The binder covers a mostly helical surface of phycobilisome degradation protein NblA from Oscillatoriales, where leucines and other nonpolar side chains lie among acidic and basic ones.

Target sequence: MEIQGDRLSTEQLVERILLSGEVSRIDREQLKLALLNDSITEKELVLIEQVLDRVRKGLLNIVDKNSI

Starting minibinder, 93 residues: MKKKKKEKKLKKIVIKIRRIALLFMIYGLDNGIDLEIISDVFDSFADIIEKKIDKNLEKELIKELKKLEKEFPDHKELKKILKSAIKVLKENK

Folding the sequences together gives this model.
Amino acid sequence: MEIQGDRLSTEQLVERILLSGEVSRIDREQLKLALLNDSITEKELVLIEQVLDRVRKGLLNIVDKNSI
Amino acid sequence: MKKKKKEKKLKKIVIKIRRIALLFMIYGLDNGIDLEIISDVFDSFADIIEKKIDKNLEKELIKELKKLEKEFPDHKELKKILKSAIKVLKENK
Repeated sequence: MEIQGDRLSTEQLVERILLSGEVSRIDREQLKLALLNDSITEKELVLIEQVLDRVRKGLLNIVDKNSI
Repeated sequence: MKKKKKEKKLKKIVIKIRRIALLFMIYGLDNGIDLEIISDVFDSFADIIEKKIDKNLEKELIKELKKLEKEFPDHKELKKILKSAIKVLKENK
């Protein structure tokens, strides 16, 4: 059985954020870890950019709760 | 060939700058600090480099980054990001 919350790929993480409409504290930590990874791809960067652009536009909610 | 090699080098520099912009955004969200303007400046600078526009903006950005380093000294991760950004900008010559 796989533990989903610990090892999401950047693509899976972004998908979950977009589906939920919320960016939790855990989500922000995982986005930082992805950005600190020197092996990050251009596709991953674009996905993270899209999330943060939506945050700027008020289309995603920033929450302080620990969600999944 | 030579065009492709130059584009690949510029693309790697652009990627590093965009990573820094995104890190500014996220650290700002985590700490309740509005770093959106700085993130926008880095993204704009990445756009300028990608389109090979005027290097004078590069020097102005370095000046602003140094001012920010002095104005917000309490966040160690932000300080590391600012120093890394300045180093990347100086190496872009």

Nothing here is measured in the laboratory: both the structures and the effects on binding are computed predictions. Every replacement is made in the binder, and each trial is compared with the parent, the best design so far.

## Trial 1: Position 22

Q: What does Leu22Ile do in the binder's first helix?

A: It is predicted to diminish binding, so the parent stays. Leu22 rests against target Leu35, Ile48, Glu49 and Leu52, but the isoleucine variant cannot be placed reliably. Isoleucine branches closer to the backbone, which may suit this helical site poorly.

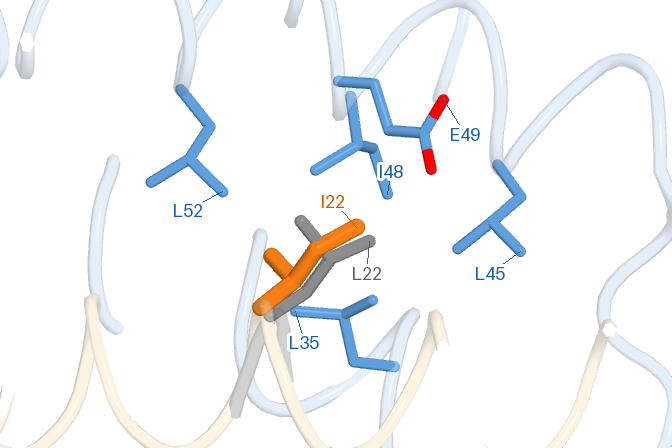
Leu22Ile near target Leu35, Ile48, Glu49 and Leu52, with the old side chain gray, the new one orange and target residues blue. Each close-up shows one of several predicted models, with close polar atoms joined by dashes; the text follows the consensus of the predictions, so the two can differ.

## Trial 2: Position 22

Q: How does the polar replacement Leu22Asn fare?

A: Predicted binding is about the same, and Leu22 stays. Asparagine still touches target Leu35 and Leu52 while letting go of Ile48 and Glu49. It branches where leucine does, so shape may matter more here than nonpolar character.

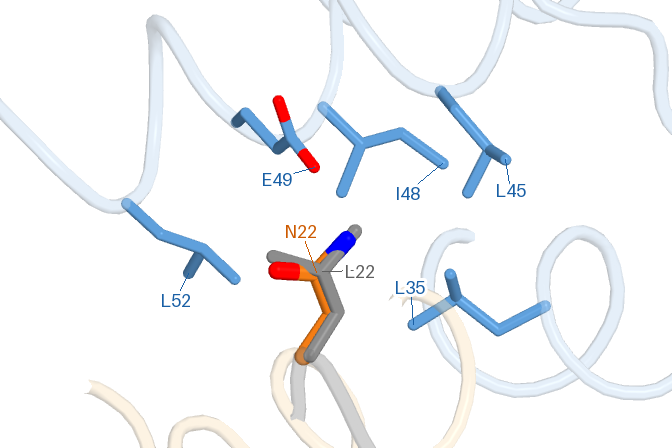
Leu22Asn beside target Leu35, Leu45, Ile48, Glu49 and Leu52.

## Trial 3: Position 29

Q: What follows from Leu29Asn, further along the first helix?

A: This replacement is predicted to diminish binding and is dropped. Leu29 lies against target Arg28, Val55 and Ile62; with asparagine, the binder's position becomes uncertain. An amide is probably a poor partner for the valine and isoleucine.

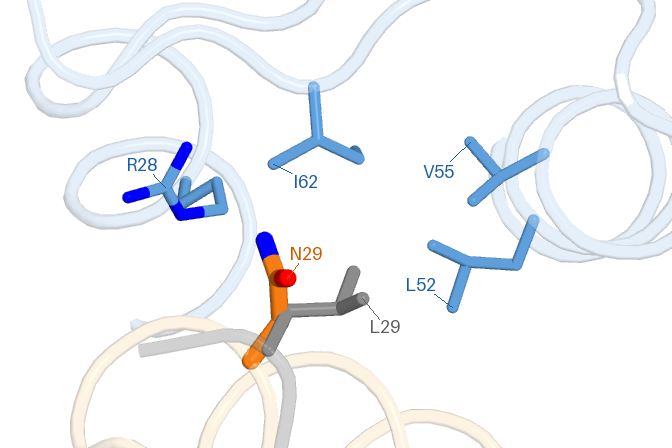
Leu29Asn laid onto the earlier design's pose, with target Arg28, Leu52, Val55 and Ile62.

## Trial 4: Position 30

Q: What happens with Asp30Tyr?

A: The parent is kept, as tyrosine is predicted to diminish binding. Asp30 forms salt bridges with target Arg28 and Lys32, despite sitting near the like charge of target Glu29. The variant yields no dependable arrangement, plausibly because a bulky neutral ring cannot replace that attraction.

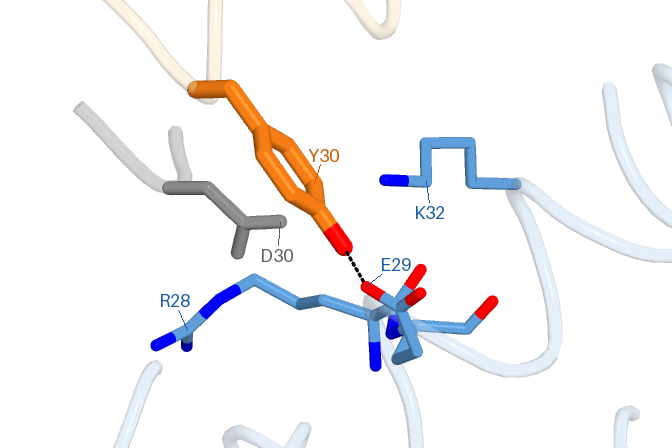
Asp30Tyr with target Arg28, Glu29 and Lys32.

## Trial 5: Position 46

Q: How does Ala46Gln, in the second helix, affect the design?

A: It is predicted to boost binding greatly and becomes the parent. Neither side chain touches the target steadily here, so direct contacts do not explain the gain.

The interface shifts elsewhere. Binder Arg18 takes over from Lys11 in pairing with target Glu42 and also meets target Leu45, while binder Leu35 reaches target Arg56. Binder Leu22 leaves target Ile48, and binder Leu29 leaves target Arg28.

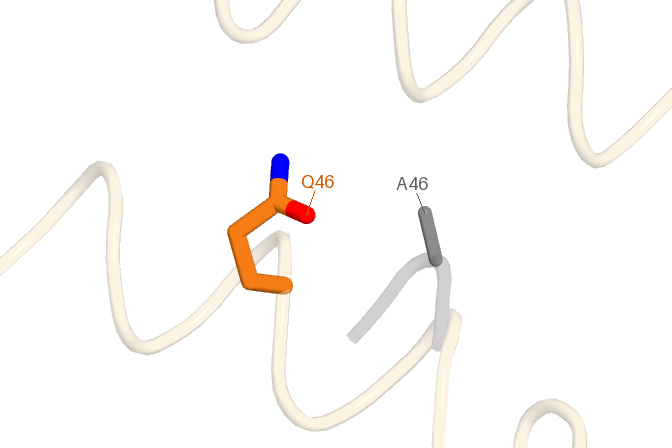
Ala46Gln, with the old binder laid onto the new pose and no target residue close enough to draw.

## Trial 6: Position 22

Q: What does the smaller side chain of Leu22Ser bring?

A: Binding is predicted to hold roughly steady, and the parent stands. Serine keeps the contact with target Leu35 but loses Glu49 and Leu52, while binder Leu29 picks up target Val55. A large nonpolar group appears dispensable at position 22.

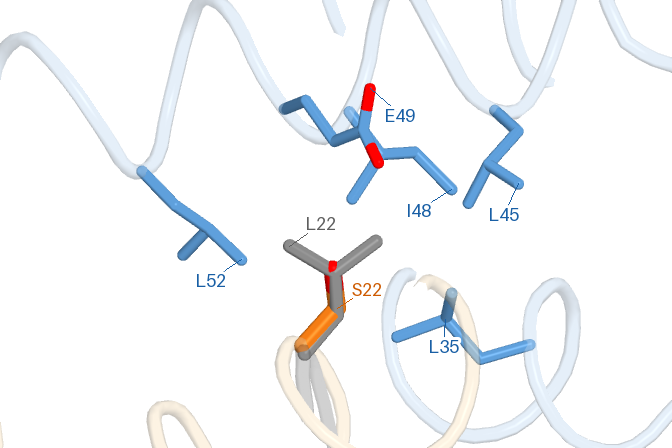
Leu22Ser among target Leu35, Leu45, Ile48, Glu49 and Leu52.

## Trial 7: Positions 18 and 30

Q: What comes of Arg18Phe + Asp30Tyr?

A: The pair is predicted to diminish binding sharply and is discarded. In the parent, Arg18 pairs with target Glu42 and Glu49, and Asp30 with target Arg28 and Lys32. Both charges are removed, and no trustworthy complex emerges. Asp30Tyr was unfavorable alone in an earlier parent, but each replacement's share here is unknown.

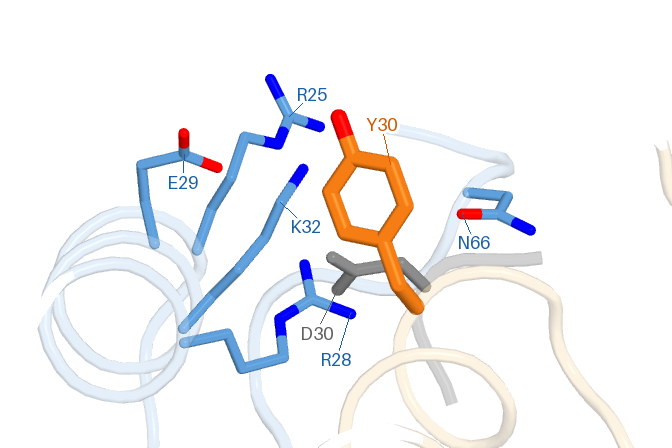
Asp30Tyr with target Arg25, Arg28, Glu29, Lys32 and Asn66.

## Trial 8: Positions 19 and 29

Q: How does the first helix respond to Arg19His + Leu29Pro?

A: Together they are predicted to diminish binding severely, and neither is kept. Arg19 hydrogen-bonds to the backbone of target Leu35 and Leu36, pairs with Asp38 and touches Ile40; binder Leu29 meets target Ile62. The variant's placement is unresolved. Histidine's shorter reach, proline's tendency to break helices, or both could be responsible.

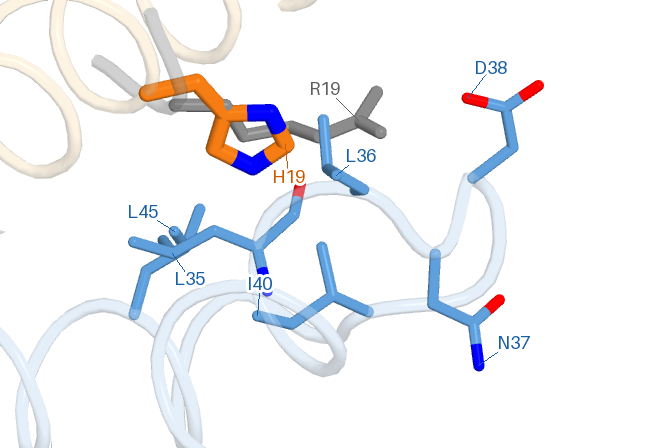
Arg19His near target Leu35, Leu36, Asn37, Asp38 and Ile40.

## Trial 9: Positions 23 and 30

Q: What is the effect of Leu23Asn + Asp30Met?

A: This combination is predicted to diminish binding greatly, leaving the parent in place. Leu23 covers target Lys32, Leu35 and Leu36, while Asp30 pairs with target Arg28 and Lys32. The variant has no reliable fit to inspect. Losing the acid is a plausible cause, though its effect cannot be separated from that of Leu23Asn.

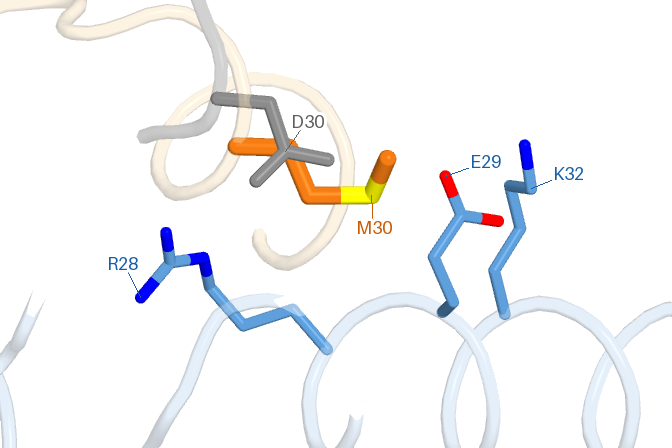
Asp30Met facing target Arg28, Glu29 and Lys32.

## Trial 10: Position 25

Q: Does Met25Ile, in the first helix, make a difference?

A: Predicted binding barely moves, so methionine stays. Both side chains lie against target Leu52 and Arg56, and binder Ser39 adds a hydrogen bond to Arg56 involving the backbone. Either nonpolar shape seems able to fill this spot.

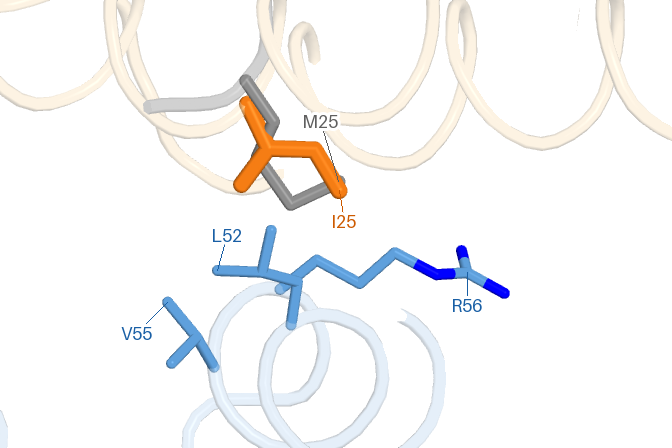
Met25Ile beside target Leu52, Val55 and Arg56.

## Trial 11: Position 39

Q: What does Ser39Gln do in the second helix?

A: It is predicted to leave binding much as it is, and is not adopted. Serine hydrogen-bonds to target Arg56, whereas glutamine only grazes it; binder Leu35 also loses touch with that arginine. The serine's bond therefore seems to contribute little.

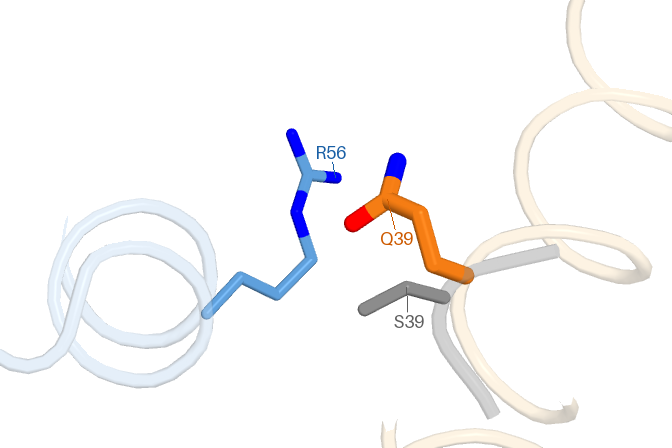
Ser39Gln next to target Arg56.

## Trial 12: Position 19

Q: How does Arg19Trp compare with the parent?

A: Tryptophan is predicted to diminish binding, so arginine remains. The ring keeps a hydrogen bond to the backbone of target Leu35 and meets Leu45, but gives up the bond to Leu36, the Asp38 salt bridge and the Ile40 contact. Binder Leu22 gains target Leu45 and Ile48, while binder Leu23 loses target Lys32. The added packing apparently cannot replace arginine's polar network.

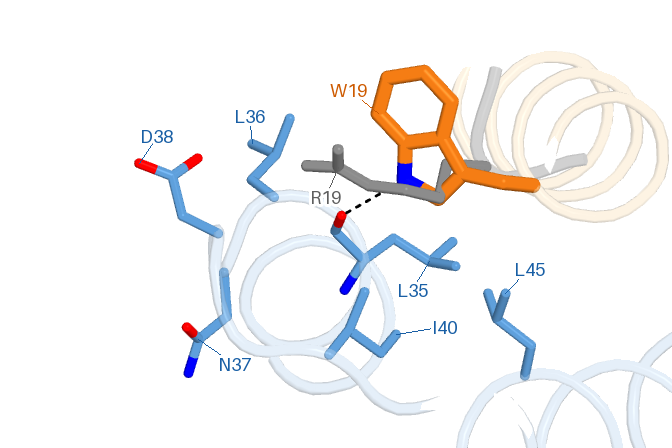
Arg19Trp with target Leu35, Leu36, Asp38, Ile40 and Leu45.

## Trial 13: Position 25

Q: What happens when Met25Glu introduces an acid?

A: It is predicted to diminish binding and is set aside. Glutamate still touches target Leu52 and forms a salt bridge with Arg56, but binder Asp43 loses its own bridge to that arginine, and binder Tyr27 leaves target Lys32. The acid may merely exchange one bridge for another while putting charge against a leucine.

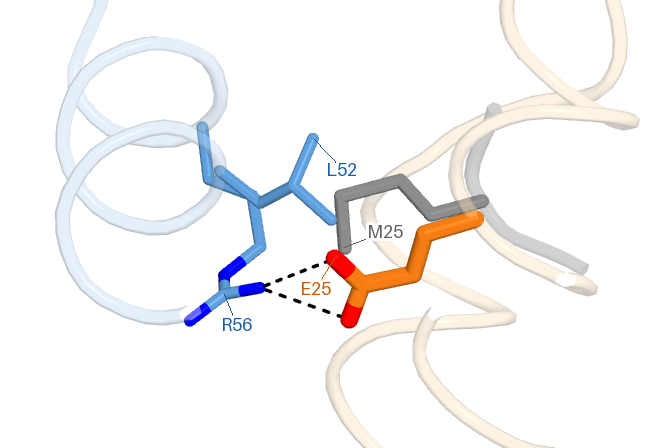
Met25Glu beside target Leu52 and Arg56.

## Trial 14: Position 18

Q: What results from Arg18Gln?

A: No clear change in binding is predicted, and the parent is retained. Arginine's salt bridges to target Glu42 and Glu49 and its contact with Leu45 give way to a hydrogen bond to Glu49. Binder Ile15 settles against target Glu42. A neutral hydrogen-bond donor seems sufficient here.

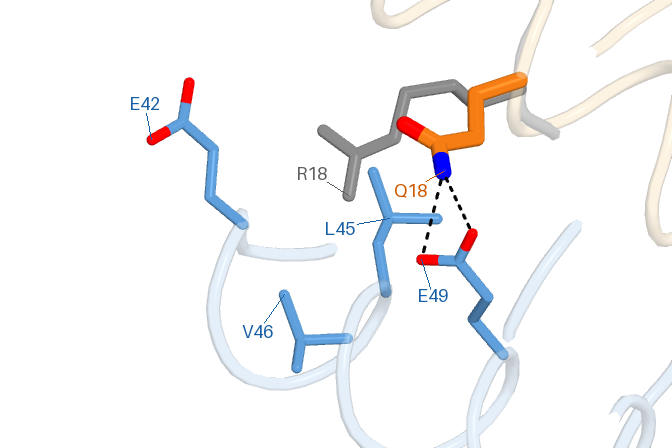
Arg18Gln near target Glu42, Leu45, Val46 and Glu49.

## Trial 15: Position 22

Q: How does Leu22Asn fare in a parent carrying Gln46?

A: Here it is predicted to boost binding, and it is carried forward. Asparagine keeps target Leu35 and Leu52 and releases Glu49, which does not readily explain the gain. The same replacement was neutral before Ala46Gln, suggesting that its value depends on the rest of the binder.

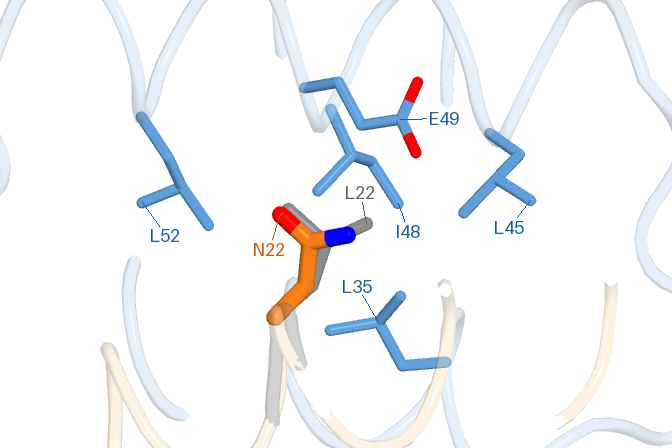
Leu22Asn amid target Leu35, Leu45, Ile48, Glu49 and Leu52.

## Trial 16: Positions 26 and 27

Q: What do the neighboring replacements Ile26Val + Tyr27Trp do?

A: They are predicted to diminish binding, so both are dropped. Valine keeps target Arg28, Lys32 and Leu52 but no longer reaches Leu31. Tryptophan adds target Leu36 to tyrosine's Lys32 contact. Binder Asn22 gains a hydrogen bond to target Glu49, and binder Leu35 loses target Val55. Looser packing at position 26 could be the cost, but neither replacement is tested alone.

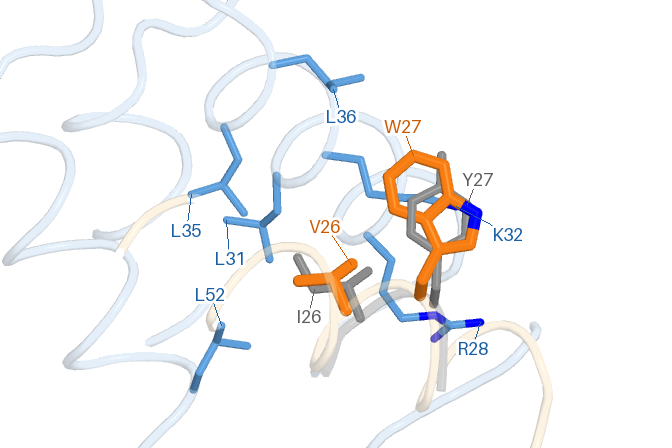
Ile26Val + Tyr27Trp with target Arg28, Leu31, Lys32, Leu35, Leu36 and Leu52.

## Trial 17: Position 48

Q: What is the outcome of Ile48Thr in the binder's second helix?

A: Threonine is predicted to diminish binding, and isoleucine stays. Neither makes lasting contact with the target, so the interface offers no explanation. A smaller, more polar side chain may support the binder's own fold less well.

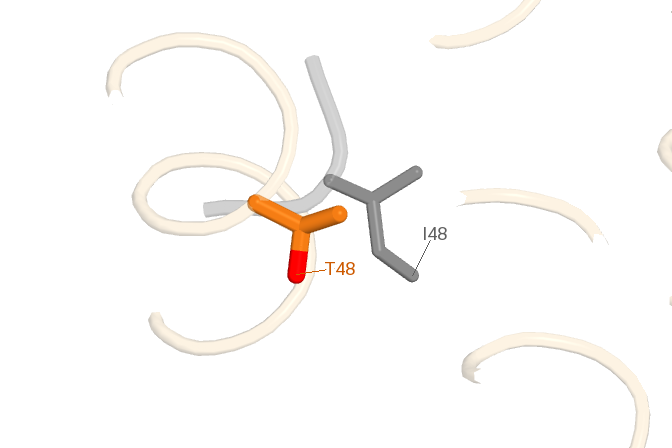
Binder Ile48Thr, with no target residue near enough to draw.

## Trial 18: Positions 23 and 39

Q: How does Leu23Gln + Ser39Gly, one in each helix, turn out?

A: The pair is predicted to boost binding and becomes the parent. Gln23 keeps target Leu35 but releases Lys32 and Leu36, and Gly39 scarcely reaches target Arg56, serine's former partner.

Binder Ile15 and Arg18 now lean on target Glu42, with Arg18 also meeting Val46. Binder Arg19, Ile26 and Tyr27 lose target Ile40, Arg28 and Lys32, respectively. The binder may sit slightly differently, but neither replacement can be credited alone.

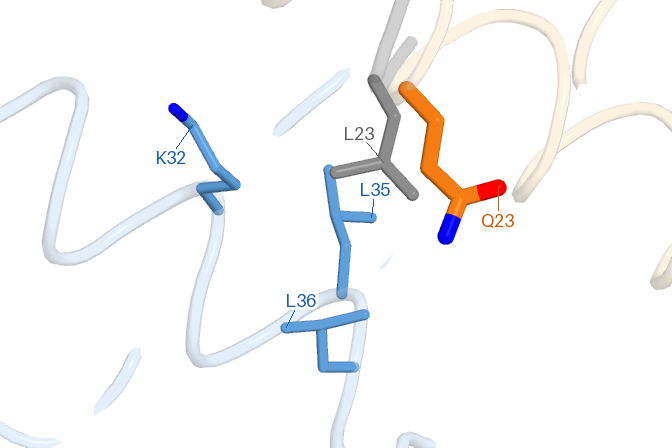
Leu23Gln beside target Lys32, Leu35 and Leu36.

## Trial 19: Positions 18 and 93

Q: What follows from Arg18Leu + Lys93Asn?

A: The parent stands, since these are predicted to diminish binding. Leucine touches target Leu45, Val46 and Glu49 but cannot make arginine's salt bridges to Glu42 and Glu49. Position 93, at the binder's end, has no steady target contact either way. Binder Lys11 pairs with target Glu42 and Tyr27 regains target Lys32, while binder Leu29 loses target Ile62. Lost polar bonding at position 18 is a likely cause, though it is not isolated.

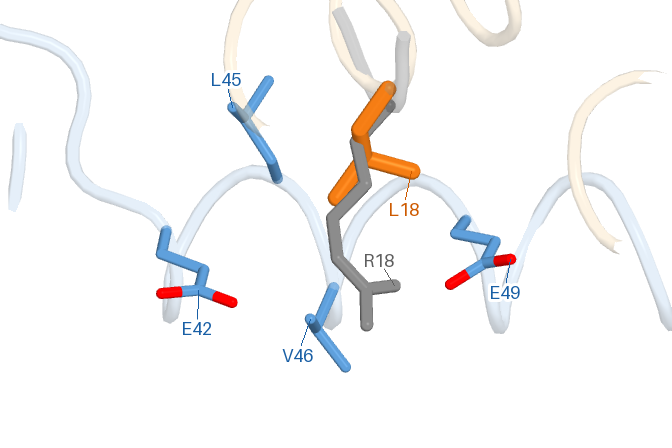
Arg18Leu near target Glu42, Leu45, Val46 and Glu49.

## The resulting design

The best design comes from trial 18 and carries Leu22Asn + Leu23Gln + Ser39Gly + Ala46Gln. It is predicted to bind far better than the start, with a confidently modelled interface. In this final model, binder Asn22 hydrogen-bonds to the backbone of target Leu45, and binder Gln46 touches target Glu49.

Final sequence: MKKKKKEKKLKKIVIKIRRIANQFMIYGLDNGIDLEIIGDVFDSFQDIIEKKIDKNLEKELIKELKKLEKEFPDHKELKKILKSAIKVLKENK

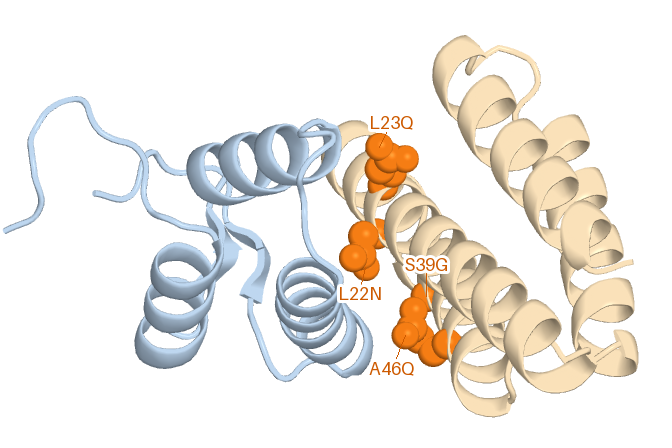
The whole final complex, with the target pale blue, the binder pale orange and side chains that differ from the start as orange spheres.

## What this target wants

The predictions favor a first helix with charged anchors: binder Arg19 for target Asp38 and the nearby backbone, and binder Asp30 for target Arg28 and Lys32. Binder position 18, facing target Glu42 and Glu49, suits a hydrogen-bond donor, either arginine or glutamine.

Between the anchors, they favor nonpolar side chains: methionine or isoleucine at 25 against target Leu52 and Arg56, Ile26 against target Leu31 and Leu52, and Leu29 against target Val55 and Ile62. Position 22 does best with asparagine once Gln46 is present, and Gln23 is favored in combination with Gly39.

In the second helix, binder Asp40 and Asp43 pair with target Arg56, and Phe42 lies against target Glu49, Leu52 and Asp53, though these positions are untested. Gln46 brings the largest predicted gain, for reasons the contacts leave unclear.

The predictions argue against tryptophan at binder position 19, isoleucine at 22, glutamate at 25, asparagine at 29, tyrosine at 30 and threonine at 48. Every variant lacking Arg19 or Asp30 is predicted to bind less well than its parent, so those anchors are best preserved.